Researcher: How does a small helical protein hold on to a surface that offers a bit of everything? This site has an exposed tyrosine beside a lysine, a run of glycine, alanine and proline, and many asparagines, glutamines, serines and threonines that lose their water if they are buried and need hydrogen bonds in return. The target is a restriction endonuclease from Chloroflexota, possibly one domain of it, and the binder is a 77-residue minibinder.
Target sequence: MEIRELHTLEDIRRRLDRIHSFQSENPYPEYEDIAAWFDYLNSIKSIQGNFNNDIGFVSTLLAKRYLEEEFNLQGFNAADKPQGAPGLDIDVKLPDGRHLVAEIKTTSPYKSNDLGAQQINTFRNDFKKLREANADIKIFFVTEPRTFELMKLDKYKTLLTGVHVVLLPSGEEFVA
Starting binder sequence: QDIDDYLDQLENQFKDALKQAAQQLRQAVRQQMEAQGASEEAIAEAMAAIDNIEENAMEQFWQALINLNDDYEELQQ

Structure prediction before any mutation:
């Protein structure tokens, strides 16, 4: 683990510790005291910060661990790329000289049997980035088991031809 | 099936409103930073931060749709 990655996890832990301390010092308000509930929830929200970014970072660490184990990845720093930065989530040269690119999706489908319409659009953008990349190894990481199973549908699988689809953290995979 | 169409309609309405608000914010922030002589690198970082905010807002809305779909499924039982 790189030093800046550790510092990022330490910051996440410190914010969680602050939430714990806040709850230890502040009992739940009475149900009738709506203003106190508003203040309580806003305090937690203020301490928590951007939880989706924290999950995105930890998901990148999961992908890093998989790549270290399966592809001997070395020297990758998940803390180097800012959230919202353009381009591929992972774009590295392996020790054996091969070029590896990957995208990571944490999306939970909101329909019972498919991704939602705009969720599909965000996936197509990632598929396009992977398809257009001139790389030796292409990986599409997902963290939701339902999303992993949906990628096996022909309409998605045909857009992922030659891409390794990997479910994190388990490492279960198929090649489209 | 009717629930899927309803969820898609809500999502499209939210996405359109969010896209419009985010575009207005990008334009306002860029204009202010240019007026203050900010570098193109600083402007690009600000634009990336706005893109991240937009993505996070969309993800929070998707969680609301997941909850709504779950509630609908429960009522059908």
């Amino acid at each position: 683990m790189e030093i800046r990655e550790l510092h990022t996890l330490e910051d996440i832990r410190r914010r969680l510790d602050r939430i714990h301390s806040f709850q230890s010092e502040n009992p739940y308000p009475e149900y009738e005291d709506i203003a106190a509930w508003f203040d309580y929830l806003n305090s937690i929200k203020s301490i928590q910060g951007n939880f989706n970014n924290d999950i995105g970072f930890v998901s990148t660490l999961l992908a890093k661990r998989y790549l270290e184990e399966e592809f001997n990845l070395q020297g990758f720093n998940a803390a180097d790329k800012p959230q919202g930065a353009p381009g591929l989530d992972i774009d590295v040269k392996l020790p054996d000289g091969r070029h590896l690119v990957a995208e990571i999706k944490t999306t939970s489908p909101y329909k019972s049997n498919d991704l939602g319409a705009q969720q599909i659009n965000t996936f197509r953008n990632d598929f396009k980035k992977l398809r257009e990349a001139n790389a030796d190894i292409k990986i599409f990481f997902v963290t939701e088991p339902r999303t992993f199973e949906l990628m096996k549908l022909d309409k998605y699988k045909t857009l992922l031809t030659g891409v390794h689809v990997v479910l994190l953290p388990s490492g279960e995979e198929f090649v489209a | 099936q009717d629930i899927d169409d309803y969820l898609d309609q809500l999502e499209n309405q939210f996405k359109d409103a969010l896209k419009q608000a985010a575009q207005q914010l990008r334009q306002a922030v860029r204009q202010q930073m240019e007026a203050q002589g900010a570098s193109e690198e600083a402007i690009a970082e600000a634009m990336a931060a706005i893109d991240n905010i937009e993505e996070n807002a969309m993800e929070q809305f998707w969680q609301a749709l997941i909850n709504l779909n779950d509630d609908y499924e429960e009522l059908q039982q």

Modeller: Everything said here about structure or binding is computed; nothing has been measured, and whether any of these designs binds is unknown. In the starting model, two binder helices make the contacts. On helix 1, D8 pairs its charge with the target's K111, and E11 hydrogen-bonds to the target's Y110. On helix 2, W62 lies against Y110, T107, Q119 and T122 of the target. That is the first working design.

Researcher: Take D8W/N52H/I66Q, one mutation on helix 1 and two on helix 2. What is the expected affinity change?

Modeller: A large decrease is predicted, so the working design stays as it is. Before the change, D8 hydrogen-bonds to target Y110 and the backbone of A117 and forms a salt bridge with K111. Binder N52 hydrogen-bonds to target N53 and touches Q83, while I66 rests on S108 and Y110. With all three replaced, the model settles on no reliable way of docking. Tryptophan cannot replace the lost negative charge, which may contribute, but the round cannot divide the blame.

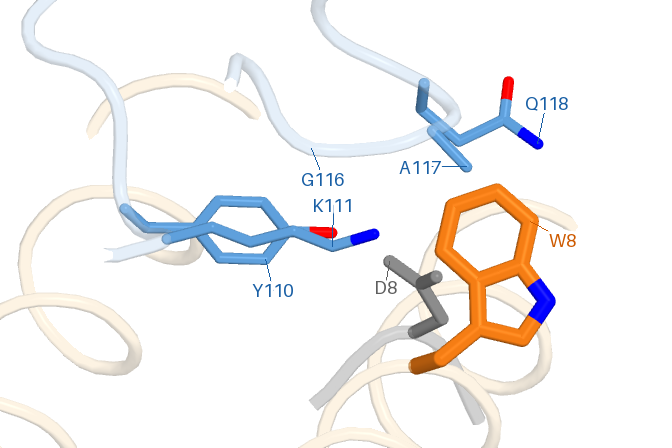
The D8W change laid onto the earlier pose, with the old side chain in gray, the new one in orange, and target residues Y110, K111, G116, A117 and Q118 in blue. In every panel, a dashed line is a polar contact in that particular model; some don't hold up in repeat predictions, and the text doesn't count them.

Researcher: D8F changes that helix 1 position alone. Does it damage the interface between this binder and the target?

Modeller: Yes, binding likely suffers, and by a wide margin; D8 remains. This time the loss belongs to one position. The aspartate's links to target Y110, K111 and the A117 backbone have no counterpart in phenylalanine, and again no dependable pose emerges. The likely reason is charge: an uncharged ring beside a lysine gives up the salt bridge.

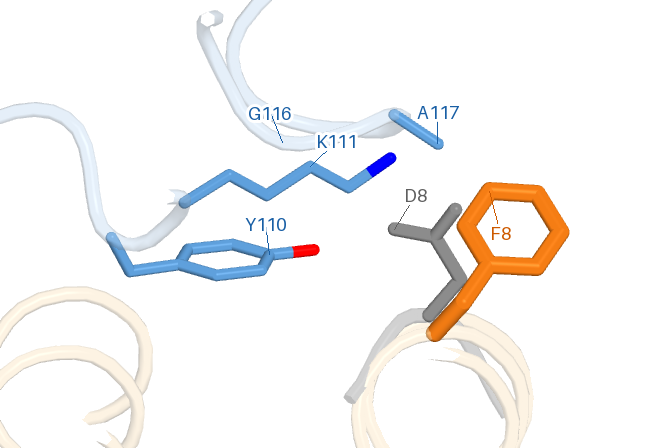
The D8F change laid onto the earlier pose, near target residues Y110, K111, G116 and A117.

Researcher: Now D8V/N56F/I66M, with a small greasy side chain at 8 and two changes on helix 2. Would you class its effect on interface affinity as enhancing, neutral or detrimental?

Modeller: Detrimental, strongly so in the prediction, and none of the three is kept. Valine has no charge to offer K111. N56 hydrogen-bonds to target N50 and N53, which phenylalanine's side chain cannot do. Methionine at 66 replaces one greasy side chain with another. The docking is again unresolved, so the individual shares stay unknown, though the loss at position 8 fits what D8F shows alone.

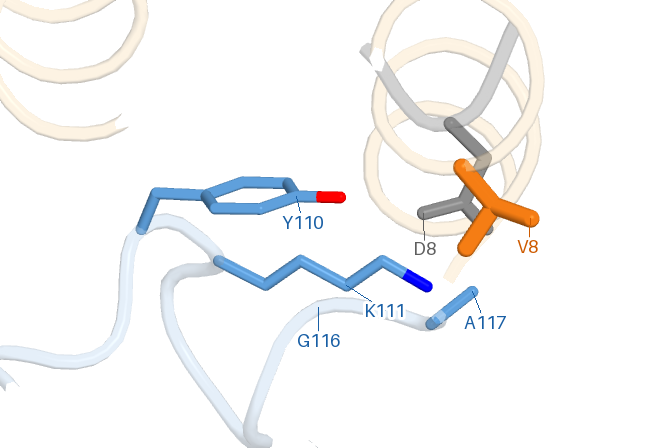
The D8V change laid onto the earlier pose, near target residues Y110, K111, G116 and A117.

Researcher: A17E puts a charge on helix 1, at a position with no lasting contact to the target. In terms of binding, is it an improvement or a regression over the working design?

Modeller: Neither; it is predicted to perform on par, and A17 stays. The glutamate finds no steady target partner either. Elsewhere, E11 picks up hydrogen bonds to the backbones of target A117 and Q119 while D8 loses its own to A117. A residue that does not meet the target probably has little direct say in binding.

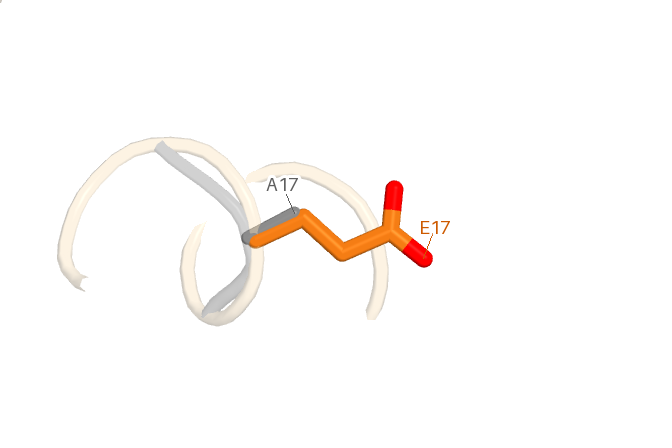
The A17E change on helix 1, with no target residue close enough to be drawn.

Researcher: E11R reverses the charge at a helix 1 position in the thick of the contacts. How does it stack up against the working design on binding?

Modeller: Far behind it, by prediction, so E11 is retained. The glutamate hydrogen-bonds to target Y110 and the backbone of Q118, and lies against both residues. With arginine the model finds no trustworthy pose. Losing the negative charge is the plainest explanation, though arginine is also larger.

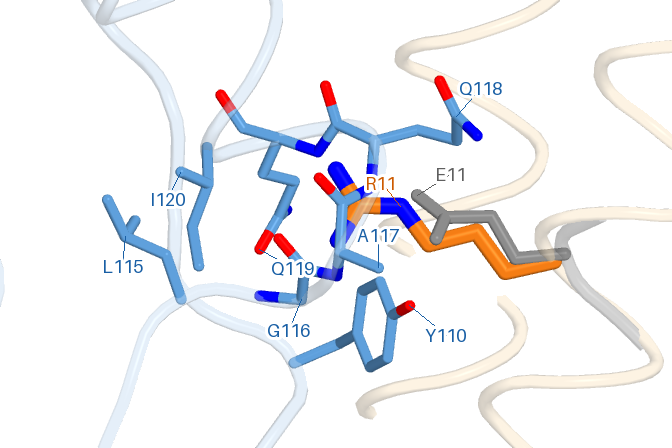
The E11R change laid onto the earlier pose, near target residues Y110, L115, G116, A117, Q118, Q119 and I120.

Researcher: A48M lengthens a small side chain on helix 2, next to the target's Q83, G84 and A85. What is the expected affinity change?

Modeller: None to speak of, so A48 stays. Alanine only grazes those three residues. Methionine makes firmer contact with target A85, yet the predicted ranking does not move. One extra greasy contact seems to be worth little here.

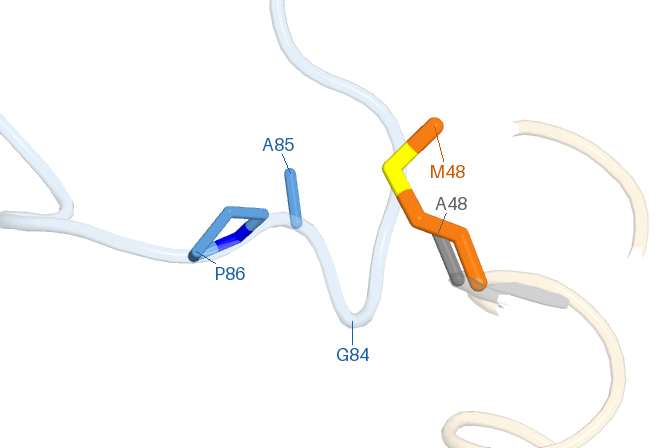
The A48M change beside target residues G84, A85 and P86.

Researcher: D51N, also on helix 2, trades a charged acid for a neutral amide of nearly the same size. Does it damage the interface?

Modeller: No, it likely benefits binding, and the working design now carries N51. D51 has only a loose brush with target G84; N51 hydrogen-bonds to that glycine's backbone and sits against it. E11 also gains hydrogen bonds to the backbones of A117 and Q119. An amide without a charge may simply be easier to place against this glycine than a carboxylate.

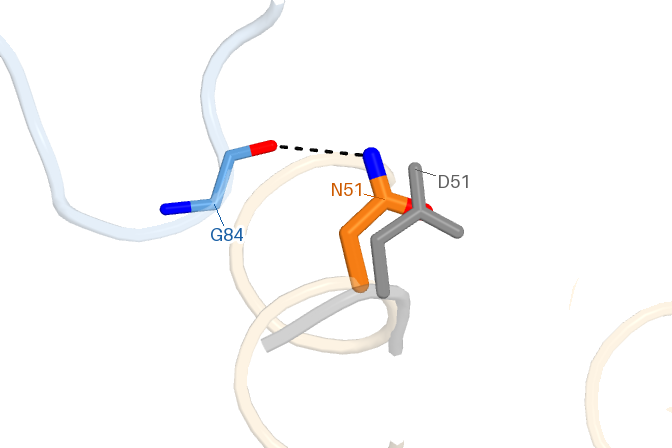
The D51N change beside target residue G84.

Researcher: E11D keeps the negative charge on helix 1 but shortens the side chain. Enhancing, neutral or detrimental?

Modeller: Detrimental, with a large predicted loss, so E11 stays. In the working design E11 reaches target Y110 and the backbones of A117, Q118 and Q119. After the change no pose can be relied on. Since the charge is preserved, the shorter reach is the likely problem, at least in this version of the binder.

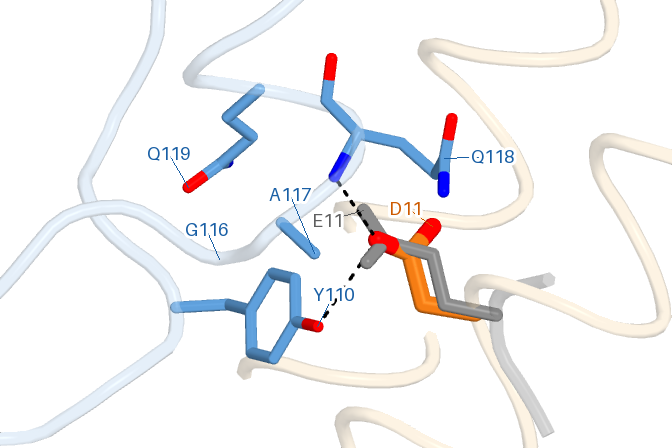
The E11D change near target residues Y110, G116, A117, Q118 and Q119.

Researcher: E11Q does the reverse, keeping the length and dropping the charge. Is it an improvement or a regression?

Modeller: A regression, and a large one by prediction; E11 remains. The same set of contacts with Y110 and the three backbones is at stake, and the docking again fails to resolve. Glutamine is close to glutamate in size and can still hydrogen-bond, so the negative charge itself appears to matter.

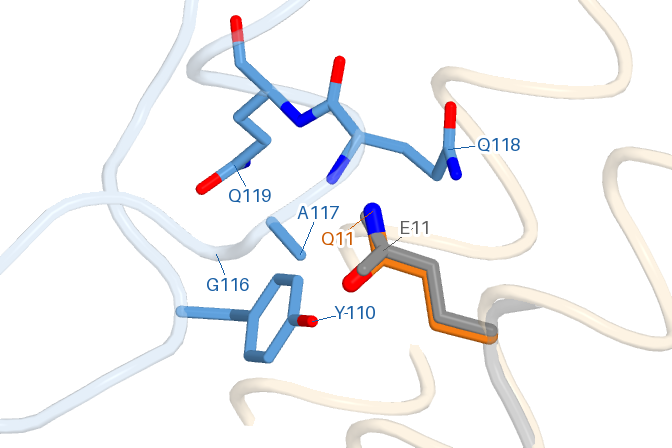
The E11Q change laid onto the earlier pose, near target residues Y110, G116, A117, Q118 and Q119.

Researcher: W62H swaps the large aromatic on helix 2 for a smaller, more polar ring. How does it compare with the working design on binding?

Modeller: Well behind it in the prediction, so W62 stays. The tryptophan covers target T107, Y110, Q118, Q119 and T122 at once. With histidine there is no pose to trust. A smaller ring has less surface to spread over five residues, which probably accounts for at least part of the loss.

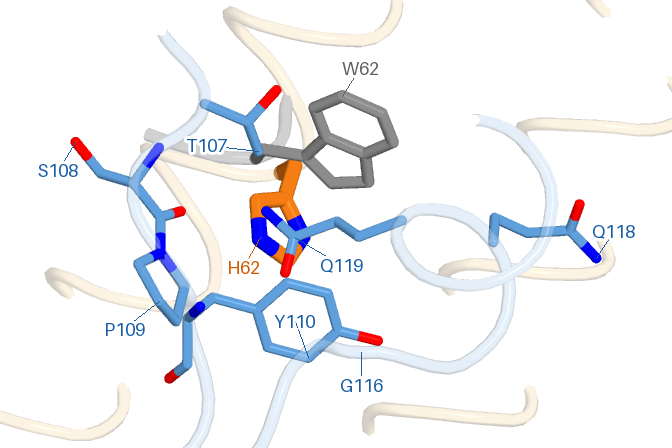
The W62H change laid onto the earlier pose, near target residues T107, S108, P109, Y110, G116, Q118 and Q119.

Researcher: I66Q, on its own this time, replaces a greasy helix 2 side chain with a polar one. What is the expected affinity change?

Modeller: An increase, so Q66 joins N51 in the working design. Isoleucine touches target S108, P109 and Y110; glutamine keeps only the contact with Y110. Elsewhere, E59 gains a hydrogen bond to target T107 and E11 gains contact with G116. A polar side chain plausibly suits a neighborhood of serine and tyrosine hydroxyls better than a purely greasy one.

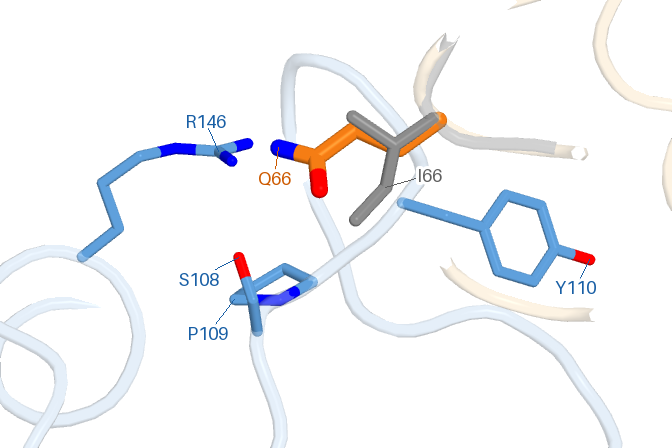
The I66Q change near target residues S108, P109, Y110 and R146.

Researcher: E11D/K15Y/A48F returns to aspartate at 11, now with an aromatic at 15 on helix 1 and another at 48 on helix 2. Does this combination damage the interface?

Modeller: No, it likely benefits binding, and the predicted gain is large. D11, Y15 and F48 are all carried forward. D11 keeps the links to target Y110 and Q118 but gives up those to A117, Q119 and G116. Y15 lies on Q118, as K15 did. F48 spreads over P82, G84, A85 and P86, where alanine touched only A85. D8 regains the A117 backbone, and N56 lets go of N50. The broad aromatic contact at 48 is a plausible contributor, but the three mutations arrive together. E11D alone fared badly in an earlier background, so its acceptance here may depend on its companions or on Q66.

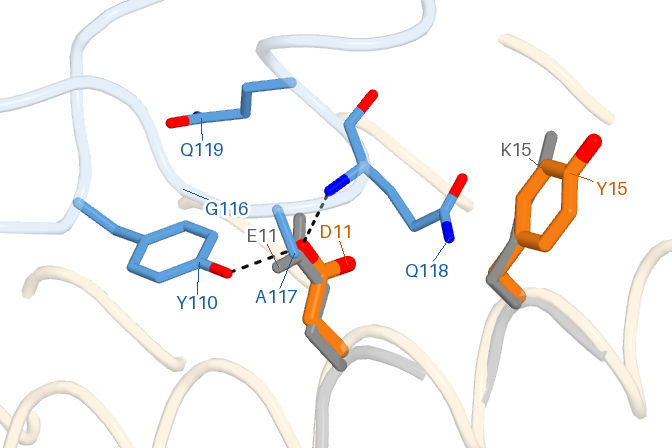
The E11D and K15Y changes near target residues Y110, G116, A117, Q118 and Q119.

Researcher: Q66R keeps position 66 long and polar but adds a positive charge. How would you classify it?

Modeller: Neutral, by prediction, and Q66 stays. Both side chains hydrogen-bond to target S108 and rest on Y110. With the same partners on both sides of the change, the added charge seems to bring no net benefit.

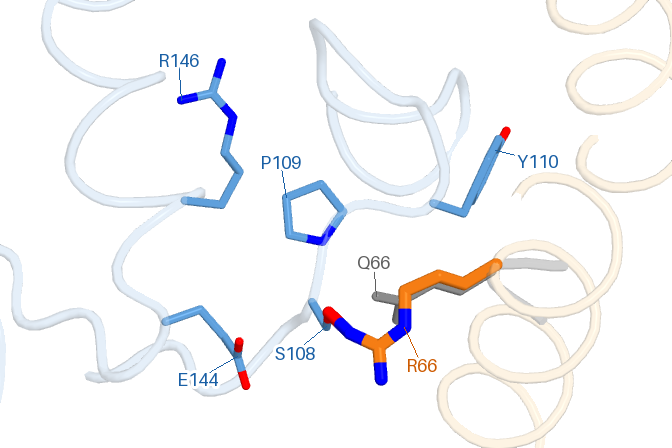
The Q66R change near target residues S108, P109, Y110, E144 and R146.

Researcher: W62T cuts the helix 2 tryptophan down to a small polar side chain. Improvement or regression?

Modeller: A regression, again a large one in the prediction, so W62 stays. Threonine still touches target Y110 but loses T107, Q118, Q119 and T122. The hydrogen bond from E59 to T107 goes too, and D11's new one to the A117 backbone does not make up for it. As with histidine, the shortage of aromatic surface is the likely cause.

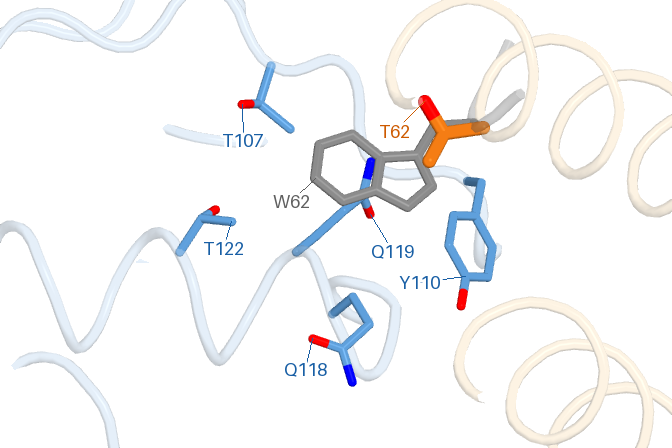
The W62T change near target residues T107, Y110, Q118, Q119 and T122.

Researcher: D11M/N12Q/Y15W changes three helix 1 positions together. Where does it stand against the working design?

Modeller: Far behind it, as predicted, and none of the three is adopted. M11 keeps contact with target Q118 but loses the hydrogen bonds to Y110 and the Q118 backbone. Q12 shifts its hydrogen bond from Q118 to N121. W15 reaches further than Y15, touching N121 and T122 as well as Q118. E59 loses T107, while N56 regains N50. Losing the acid at 11 is a likely contributor, but the round does not isolate it.

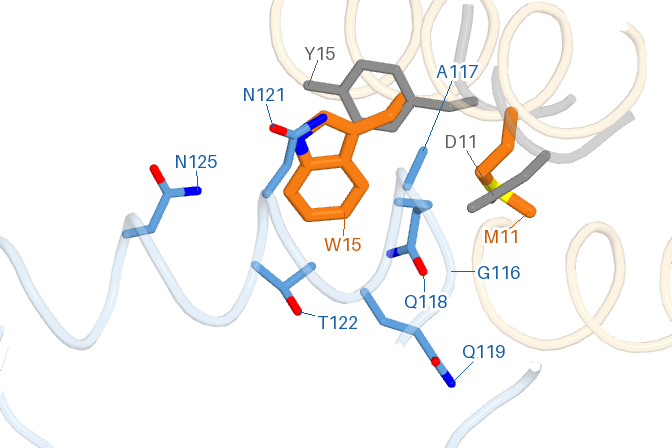
The D11M and Y15W changes near target residues G116, A117, Q118, Q119, N121, T122 and N125.

Researcher: N52Q extends an amide on helix 2 by one carbon. What affinity change is expected?

Modeller: None to speak of, so the binder keeps N52. Glutamine holds on to the hydrogen bond with target N53 and the contact with Q83, and adds a hydrogen bond to the G84 backbone. The contacts do not explain why that addition brings no predicted gain.

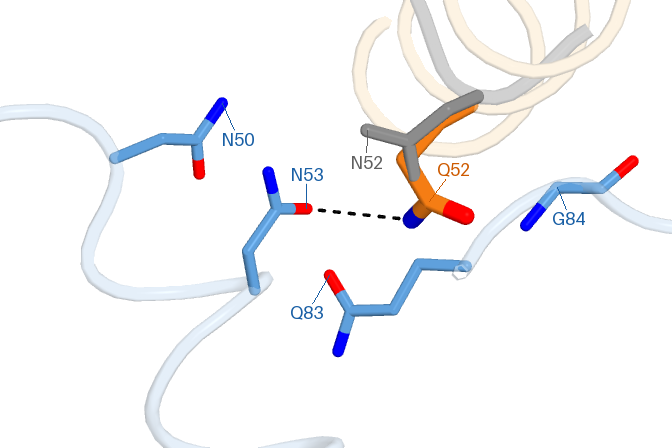
The N52Q change near target residues N50, N53, Q83 and G84.

Researcher: E73Q removes a charge from helix 2 where the glutamate hydrogen-bonds to the target's S112. Does that damage the interface?

Modeller: No, binding likely holds at the same level, and E73 stays. The hydrogen bond disappears and glutamine only skims S112. That single polar link apparently contributes little to the predicted binding.

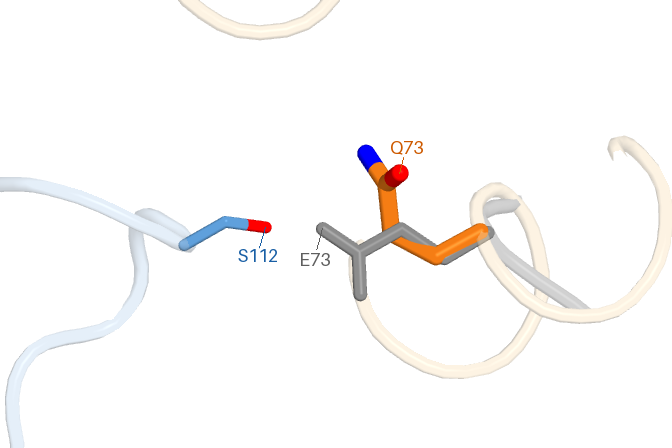
The E73Q change beside target residue S112.

Researcher: Which design stands as the overall best, then?

Modeller: The one carrying E11D/K15Y/A48F/D51N/I66Q, predicted to be far better than the start.
Best design sequence: QDIDDYLDQLDNQFYDALKQAAQQLRQAVRQQMEAQGASEEAIAEAMFAINNIEENAMEQFWQALQNLNDDYEELQQ

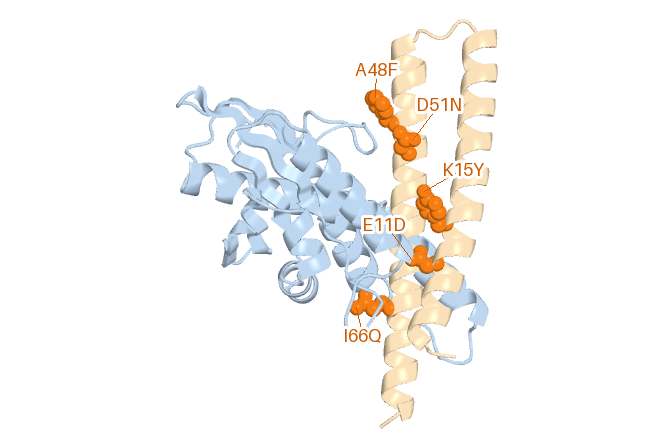
The whole final complex, with the target in pale blue, the binder in pale orange, and the side chains that differ from the start shown as orange spheres.

Researcher: What does this target want from a binder?

Modeller: The predictions favor an acid at position 8, facing the target's Y110 and K111. Phenylalanine fails there alone, and tryptophan and valine fail in company. Position 11 also favors an acid: glutamine and arginine both fail, and methionine fails within a triple. The best length at 11 depends on context, since aspartate loses alone but is accepted alongside Y15 and F48, with Q66 already in place.

Position 62 calls for a broad aromatic across Y110 and its neighbors; histidine and threonine are both predicted to be much worse. Position 51 favors a neutral amide against G84, and position 66 a polar side chain near S108 and Y110, where glutamine and arginine rank alike. An aromatic at 48, over the target's glycine, alanine and prolines, looks promising, as does tyrosine at 15, but neither is tested alone. Positions 17, 52 and 73 tolerate the single changes tried.

What to avoid is stripping the acids from helix 1 or shrinking the tryptophan on helix 2. Nor does an added contact guarantee a gain: A48M and N52Q each gain one, and neither is predicted to bind better.